User: The target is an NHL repeat-containing protein from Rotaria sp. Silwood1.

Target sequence: MSDAVYVADTWNNRIQKWSKNAQEGITVAGSSNGSYGYDAALLNNPVDIFVDTETGVLYIADTYNRRIQRWLPGALKGDTIVGGFDNDNPNTQMMIPVALTFDSEGNLFVTDINNHRVQKFALIDNTTCSSTSTGTLNILF

Starting minibinder: MLSDFDLLLARRRTAVDSRGKRYEALELGGDGIFLIDDDNNIYAERFPEPAPPRVQAALDQAERQGYRVSVFDLAAQ

Predicted starting complex, target first:
Amino acid sequence: MSDAVYVADTWNNRIQKWSKNAQEGITVAGSSNGSYGYDAALLNNPVDIFVDTETGVLYIADTYNRRIQRWLPGALKGDTIVGGFDNDNPNTQMMIPVALTFDSEGNLFVTDINNHRVQKFALIDNTTCSSTSTGTLNILF
Amino acid sequence: MLSDFDLLLARRRTAVDSRGKRYEALELGGDGIFLIDDDNNIYAERFPEPAPPRVQAALDQAERQGYRVSVFDLAAQ
Repeated sequence: MSDAVYVADTWNNRIQKWSKNAQEGITVAGSSNGSYGYDAALLNNPVDIFVDTETGVLYIADTYNRRIQRWLPGALKGDTIVGGFDNDNPNTQMMIPVALTFDSEGNLFVTDINNHRVQKFALIDNTTCSSTSTGTLNILF
Repeated sequence: MLSDFDLLLARRRTAVDSRGKRYEALELGGDGIFLIDDDNNIYAERFPEPAPPRVQAALDQAERQGYRVSVFDLAAQ
């Protein structure tokens, strides 16, 4: 992973990457023109990010869309790993995420301002044994 | 009354470097960014001499508020 700084450019609805000697950021998630939306290619008021230092994968608190999005390096759109308007899980249905982090075991912690709590989610690595579904995110409450 | 630095702080953003270290980023409206770490170190990009007056005033105010200012590249290649 190159030396860079990733900024949650909240009010322009994007994540910017600043490389060495850069005079401006480049957009790595969301729209470069600052458009917002719920589409997988767009963000709405993202306030926090986590960068997986081994893979470069971004995890984004997409706050006004009430979801955590995952964006692979170079991707044109992300995928929702927690929450969203159309999710029917009662623990995440009205979540407003404002912060996230992972612990050393790969558990995701999300600060949910709407419910005044930190929620913990266990992620299932898609490299687990062949007796389970591949690539499945298991969310615990 | 709020200084220019105080106004930048009010609009700060979360930033994370490629090693996972977290900062607060202060965007300078086309003049680059400041990064503030948990120890109140400010990392600022190199500016031509003289620095724009707004940038210099913000750095001076940050030092008066106890931040340690370093001017160097954000990351090594």

Model: All structures and binding outcomes here are computed predictions, with no laboratory measurement behind them.

User: What does V16I/S18Y/Q77Y do to the binder?

Model: It is predicted to diminish binding, so the starting design remains the incumbent. Binder Val16 and Ser18 pair backbones with target Tyr6 and Ala4, while Gln77 only grazes target Lys20. The variant cannot be placed reliably. Added bulk may disturb the pairing, but no mutation is tested alone.

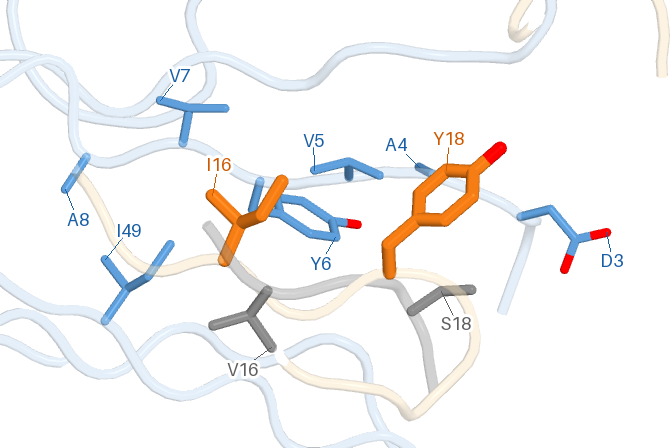
V16I/S18Y overlaid on the earlier pose near target Ala4 and Tyr6, with old side chains gray, new ones orange and target residues blue. Only one of the repeated predictions is pictured each time, with dashes for its possible hydrogen bonds; the description keeps to bonds found in a majority of the models.

User: What about R13Q/D17G/R46F?

Model: A predicted gain makes this the incumbent. Binder Arg13 lies against target Val7, Ala8, Asp9 and Trp11, whereas Gln13 hydrogen-bonds to that aspartate. In a binder loop, Phe46 replaces an unengaged arginine and meets target Trp18, a plausible aromatic partner. Either change could help; position 17 stays peripheral.

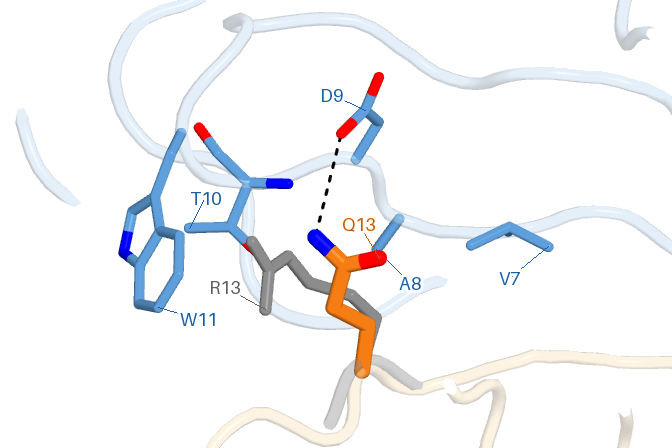
R13Q beside target Asp9 and Trp11.

User: And A15V/R19Y?

Model: The predicted loss is large. The incumbent's Ala15 nestles against target Val7, and its Arg19 forms a salt bridge with target Asp3. The variant has no dependable pose, so crowding by the branched valine is only an inference.

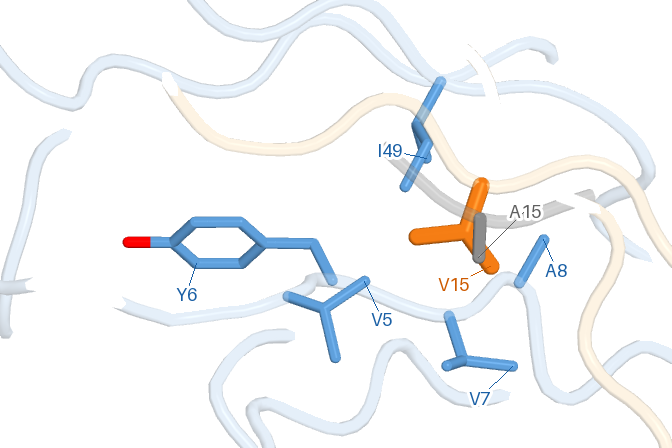
A15V overlaid on the earlier pose, near target Val7.

User: How does R11D/F46L fare?

Model: Predicted binding is essentially unchanged, and the incumbent stays. The binder gives up Arg11's faint touch on target Trp11 and Phe46's packing against target Trp18. New contacts, from binder Thr14 to target Asp48 and binder Glu27 to target Trp18, may compensate.

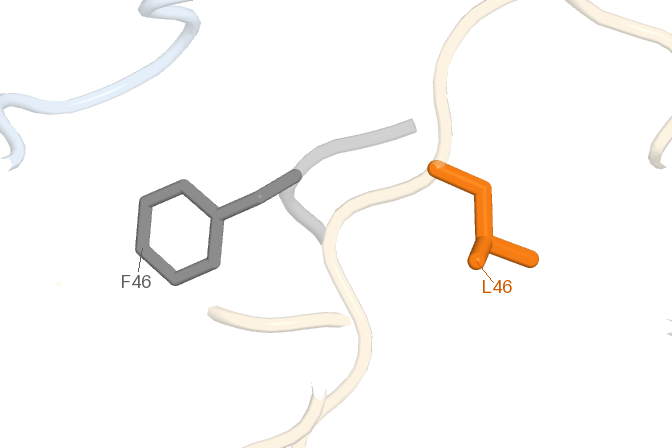
F46L, with the old binder overlaid on the new pose.

User: What happens with G17R/S18A/R22H?

Model: It is predicted to diminish binding sharply, leaving no credible complex. Binder Ser18 hydrogen-bonds to the target backbone at Ser2 and Ala4, and binder Arg22 bonds to target Asp48 and the backbone of Ile49. Alanine lacks the hydroxyl, and histidine is shorter and mostly neutral. Either could hurt, as could bulk replacing binder Gly17.

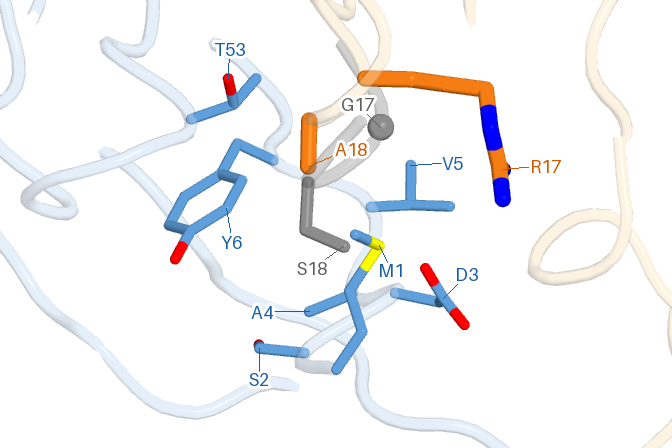
S18A and G17R near target Ser2, Ala4 and Val5.

User: And I33M/F46N/A75I?

Model: There is no clear predicted change, so nothing carries forward. Binder Met33 preserves the packing against target Trp18. Asn46 trades that tryptophan for hydrogen bonds to the target backbone at Ser19, Asn21 and Ala22, while binder position 75 shifts from target Asp3 to Val5, Ser19 and Lys20. Extra contacts need not improve a design.

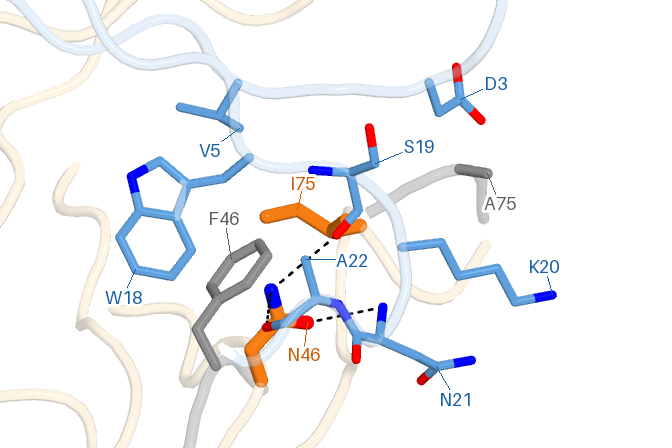
F46N and A75I with target Val5 and Trp18 through Ala22.

User: What does A15M/R22Y/I33V give?

Model: A large predicted loss, with no trustworthy placement. Binder Met15 may be too big beside target Val7, Tyr22 cannot keep the salt bridge to target Asp48, and Val33 offers less surface to target Trp18. Their effects cannot be separated.

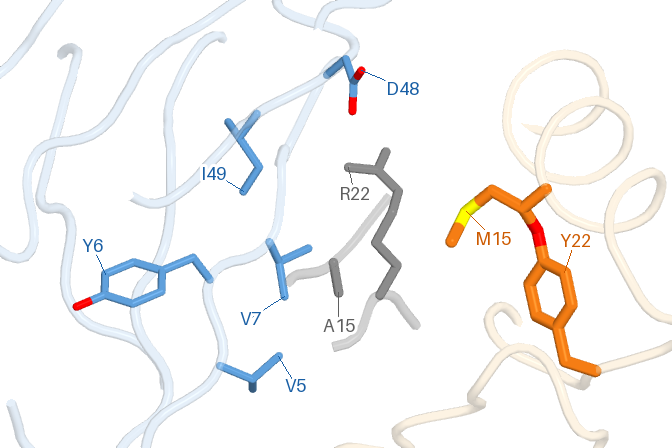
A15M/R22Y overlaid on the earlier pose, near target Val7 and Asp48.

User: How about Q13R/R19P?

Model: This pair is predicted to diminish binding greatly, and its pose is uncertain. The incumbent's Gln13 hydrogen-bonds to target Asp9, and its Arg19 pairs with target Asp3. Because the starting binder accommodates Arg13, proline is the likelier cause, perhaps distorting the loop beside binder Ser18.

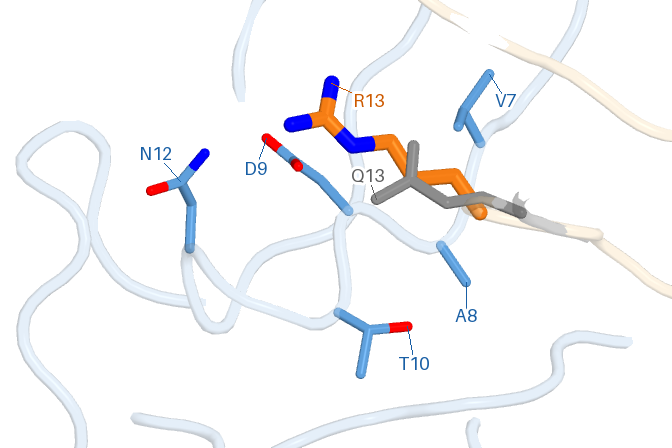
Q13R overlaid on the earlier pose, near target Asp9.

User: And R19D/F46R?

Model: Predicted binding holds level, and the incumbent stands. Binder Asp19 exchanges the salt bridge with target Asp3 for a hydrogen bond to target Ser2. Arg46 lets go of target Trp18, and binder Asp73 loses target Lys20. None of the surrendered contacts seems indispensable here.

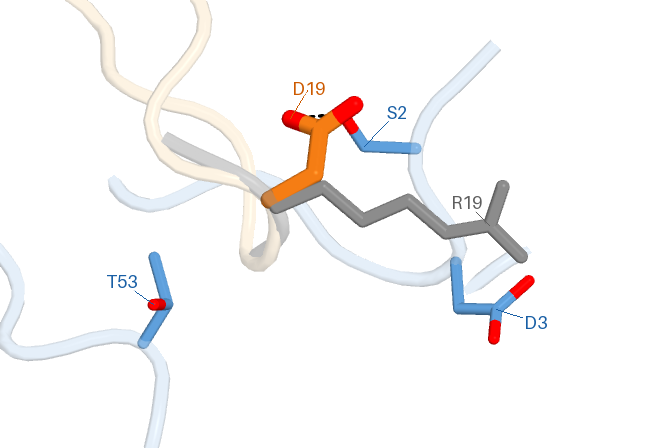
R19D beside target Ser2 and Asp3.

User: What comes of R11I/A15K/L74F?

Model: A steep predicted loss follows, without a reliable complex. Binder Arg11 and Leu74 only brush the target, whereas Ala15 sits against target Val7, an awkward neighbor for a long, charged lysine. Valine, methionine and lysine at 15 all accompany large losses, suggesting little room, though each comes with other mutations.

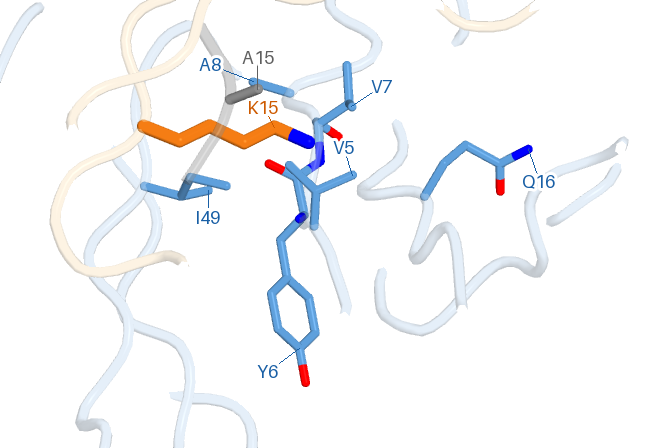
A15K overlaid on the earlier pose, near target Val5 and Val7.

User: What about T14V/Y23R/A75V?

Model: It is predicted to diminish binding severely, and no convincing pose emerges. Binder Thr14 pairs backbones with target Ala8 and hydrogen-bonds to the backbone of target Val47. Valine has a similar shape but no hydroxyl, which may matter. Changing binder Tyr23, near target Val5, or Ala75, against target Asp3, could also contribute.

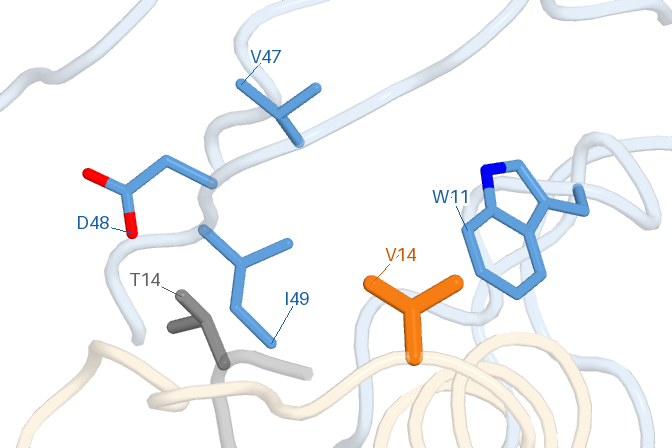
T14V overlaid on the earlier pose, near target Val47 and Asp48.

User: And G17L/F46Y/D73N?

Model: The variant shows a large predicted loss and cannot be positioned with confidence. Binder Gly17 skims target Ala4 and Val5, where leucine might crowd. Tyr46 adds a hydroxyl to the ring facing target Trp18, and Asn73 removes the charge paired with target Lys20. That salt bridge disappears harmlessly in R19D/F46R, making it a weaker explanation.

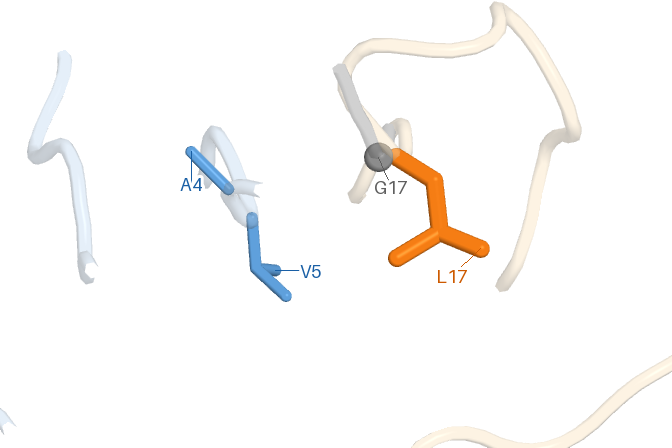
G17L beside target Ala4 and Val5.

User: How does E27N/E49R do?

Model: It is predicted to boost binding greatly and becomes the incumbent. Binder Glu27 holds a negative charge near target Asp9; neutral Asn27 hydrogen-bonds to it instead. Binder loop position 49, previously unengaged, gains a backbone hydrogen bond to target Gln23. Relief of repulsion is a plausible reason, although neither mutation is isolated.

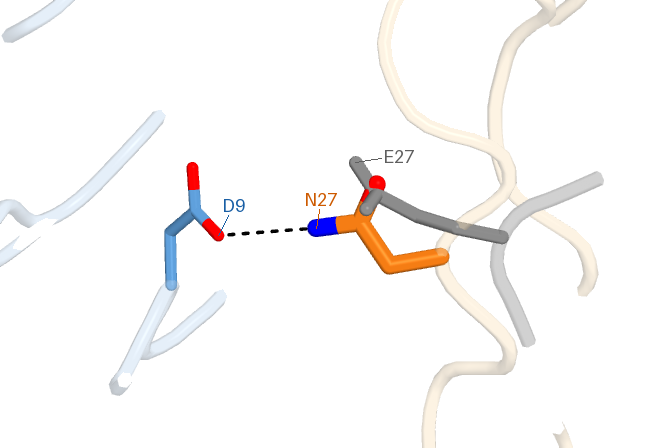
E27N beside target Asp9.

User: What does S3T/G17D/A44P do?

Model: It brings a predicted gain and takes over as incumbent. Binder Thr3 and Pro44, like their predecessors, make no lasting target contact, and the restored Asp17 only grazes target Ala4, Val5 and Val51. However, binder Glu45 now rests against target Lys20 and pairs backbones with target Asn21. The adjacent proline may help by shaping that binder loop.

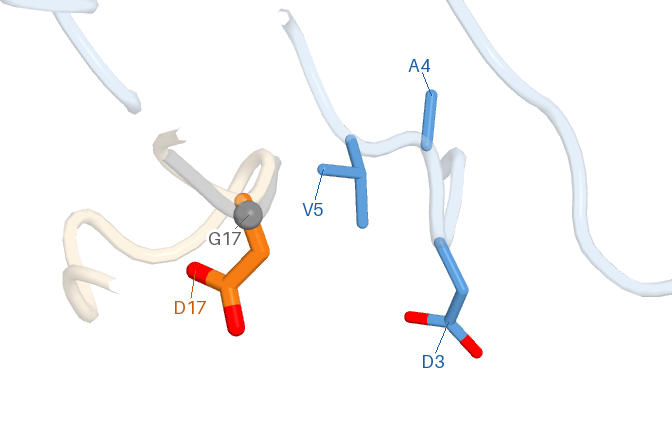
G17D near target Asp3, Ala4 and Val5.

User: And V16M/D17I/F46D?

Model: The result is a heavy predicted loss, with the pose unresolved. The incumbent's Val16 fits against target Ile49 and Val51, and its Phe46 now contacts target Val5, Trp18, Ser19 and Lys20. Methionine may fit poorly, and aspartate brings charge to a partly hydrophobic patch. Binder Ile17 could also hurt, as arginine and leucine there accompany losses too.

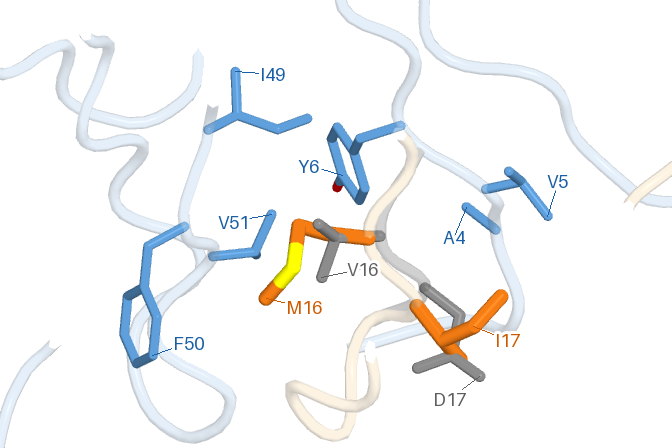
V16M/D17I near target Val5, Ile49 and Val51.

User: What about G29P/F34L/Q61E?

Model: This variant is predicted to diminish binding and is not kept. None of these binder positions steadily touches the target, before or after. Elsewhere, binder Arg19 loses its salt bridge to target Asp3 and Arg49 its hydrogen bond to target Asn21, while packing appears at target Met1 and Ser2. The effect seems indirect, and the contacts leave its cause unclear.

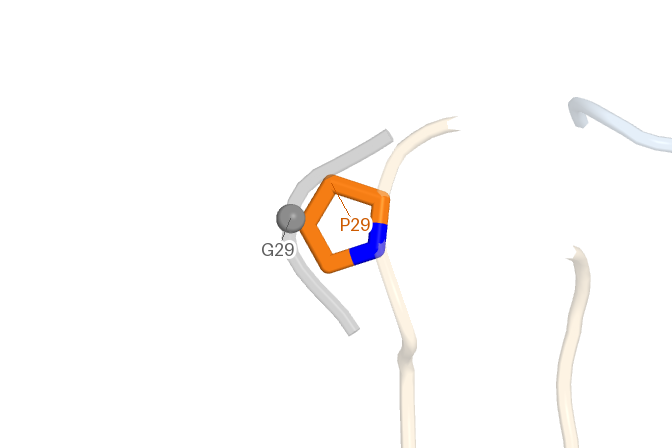
A close-up of G29P in the binder.

User: Which design is best overall?

Model: The incumbent carrying S3T/R13Q/E27N/A44P/R46F/E49R, which has a confidently modelled interface and a large predicted gain over the start.

Final sequence: MLTDFDLLLARRQTAVDSRGKRYEALNLGGDGIFLIDDDNNIYPEFFPRPAPPRVQAALDQAERQGYRVSVFDLAAQ

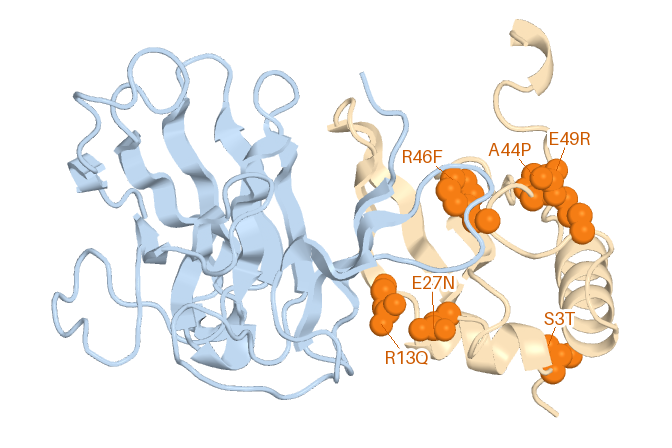
The whole final complex, with the target pale blue, the binder pale orange and side chains that differ from the start as orange spheres.

User: What does this target want from a binder?

Model: The predictions favor a binder strand and adjoining loop whose positions 14, 16 and 18 pair backbones with target Ala8, Tyr6 and Ala4. Along it, they favor hydroxyls at 14 and 18, a small alanine at 15 against target Val7, and valine at 16 against target Ile49 and Val51. Binder Arg22 supplies a long, positive partner for target Asp48.

Near target Asp9, the preferred designs carry neutral amides at binder 13 and 27. Hydrophobic binder Ile33, Leu35 and Phe46 cover target Trp18 and Val5, although position 46 tolerates several replacements in an earlier incumbent. The binder loop bearing Pro44, Glu45 and Arg49 adds hydrogen bonds to target Asn21.

The predictions argue against enlarging binder 15 or 16, placing bulky residues at 17 or proline at 19, removing the hydroxyls or Arg22, and setting a negative charge beside target Asp9. Since every variant combines mutations, each preference remains an inference.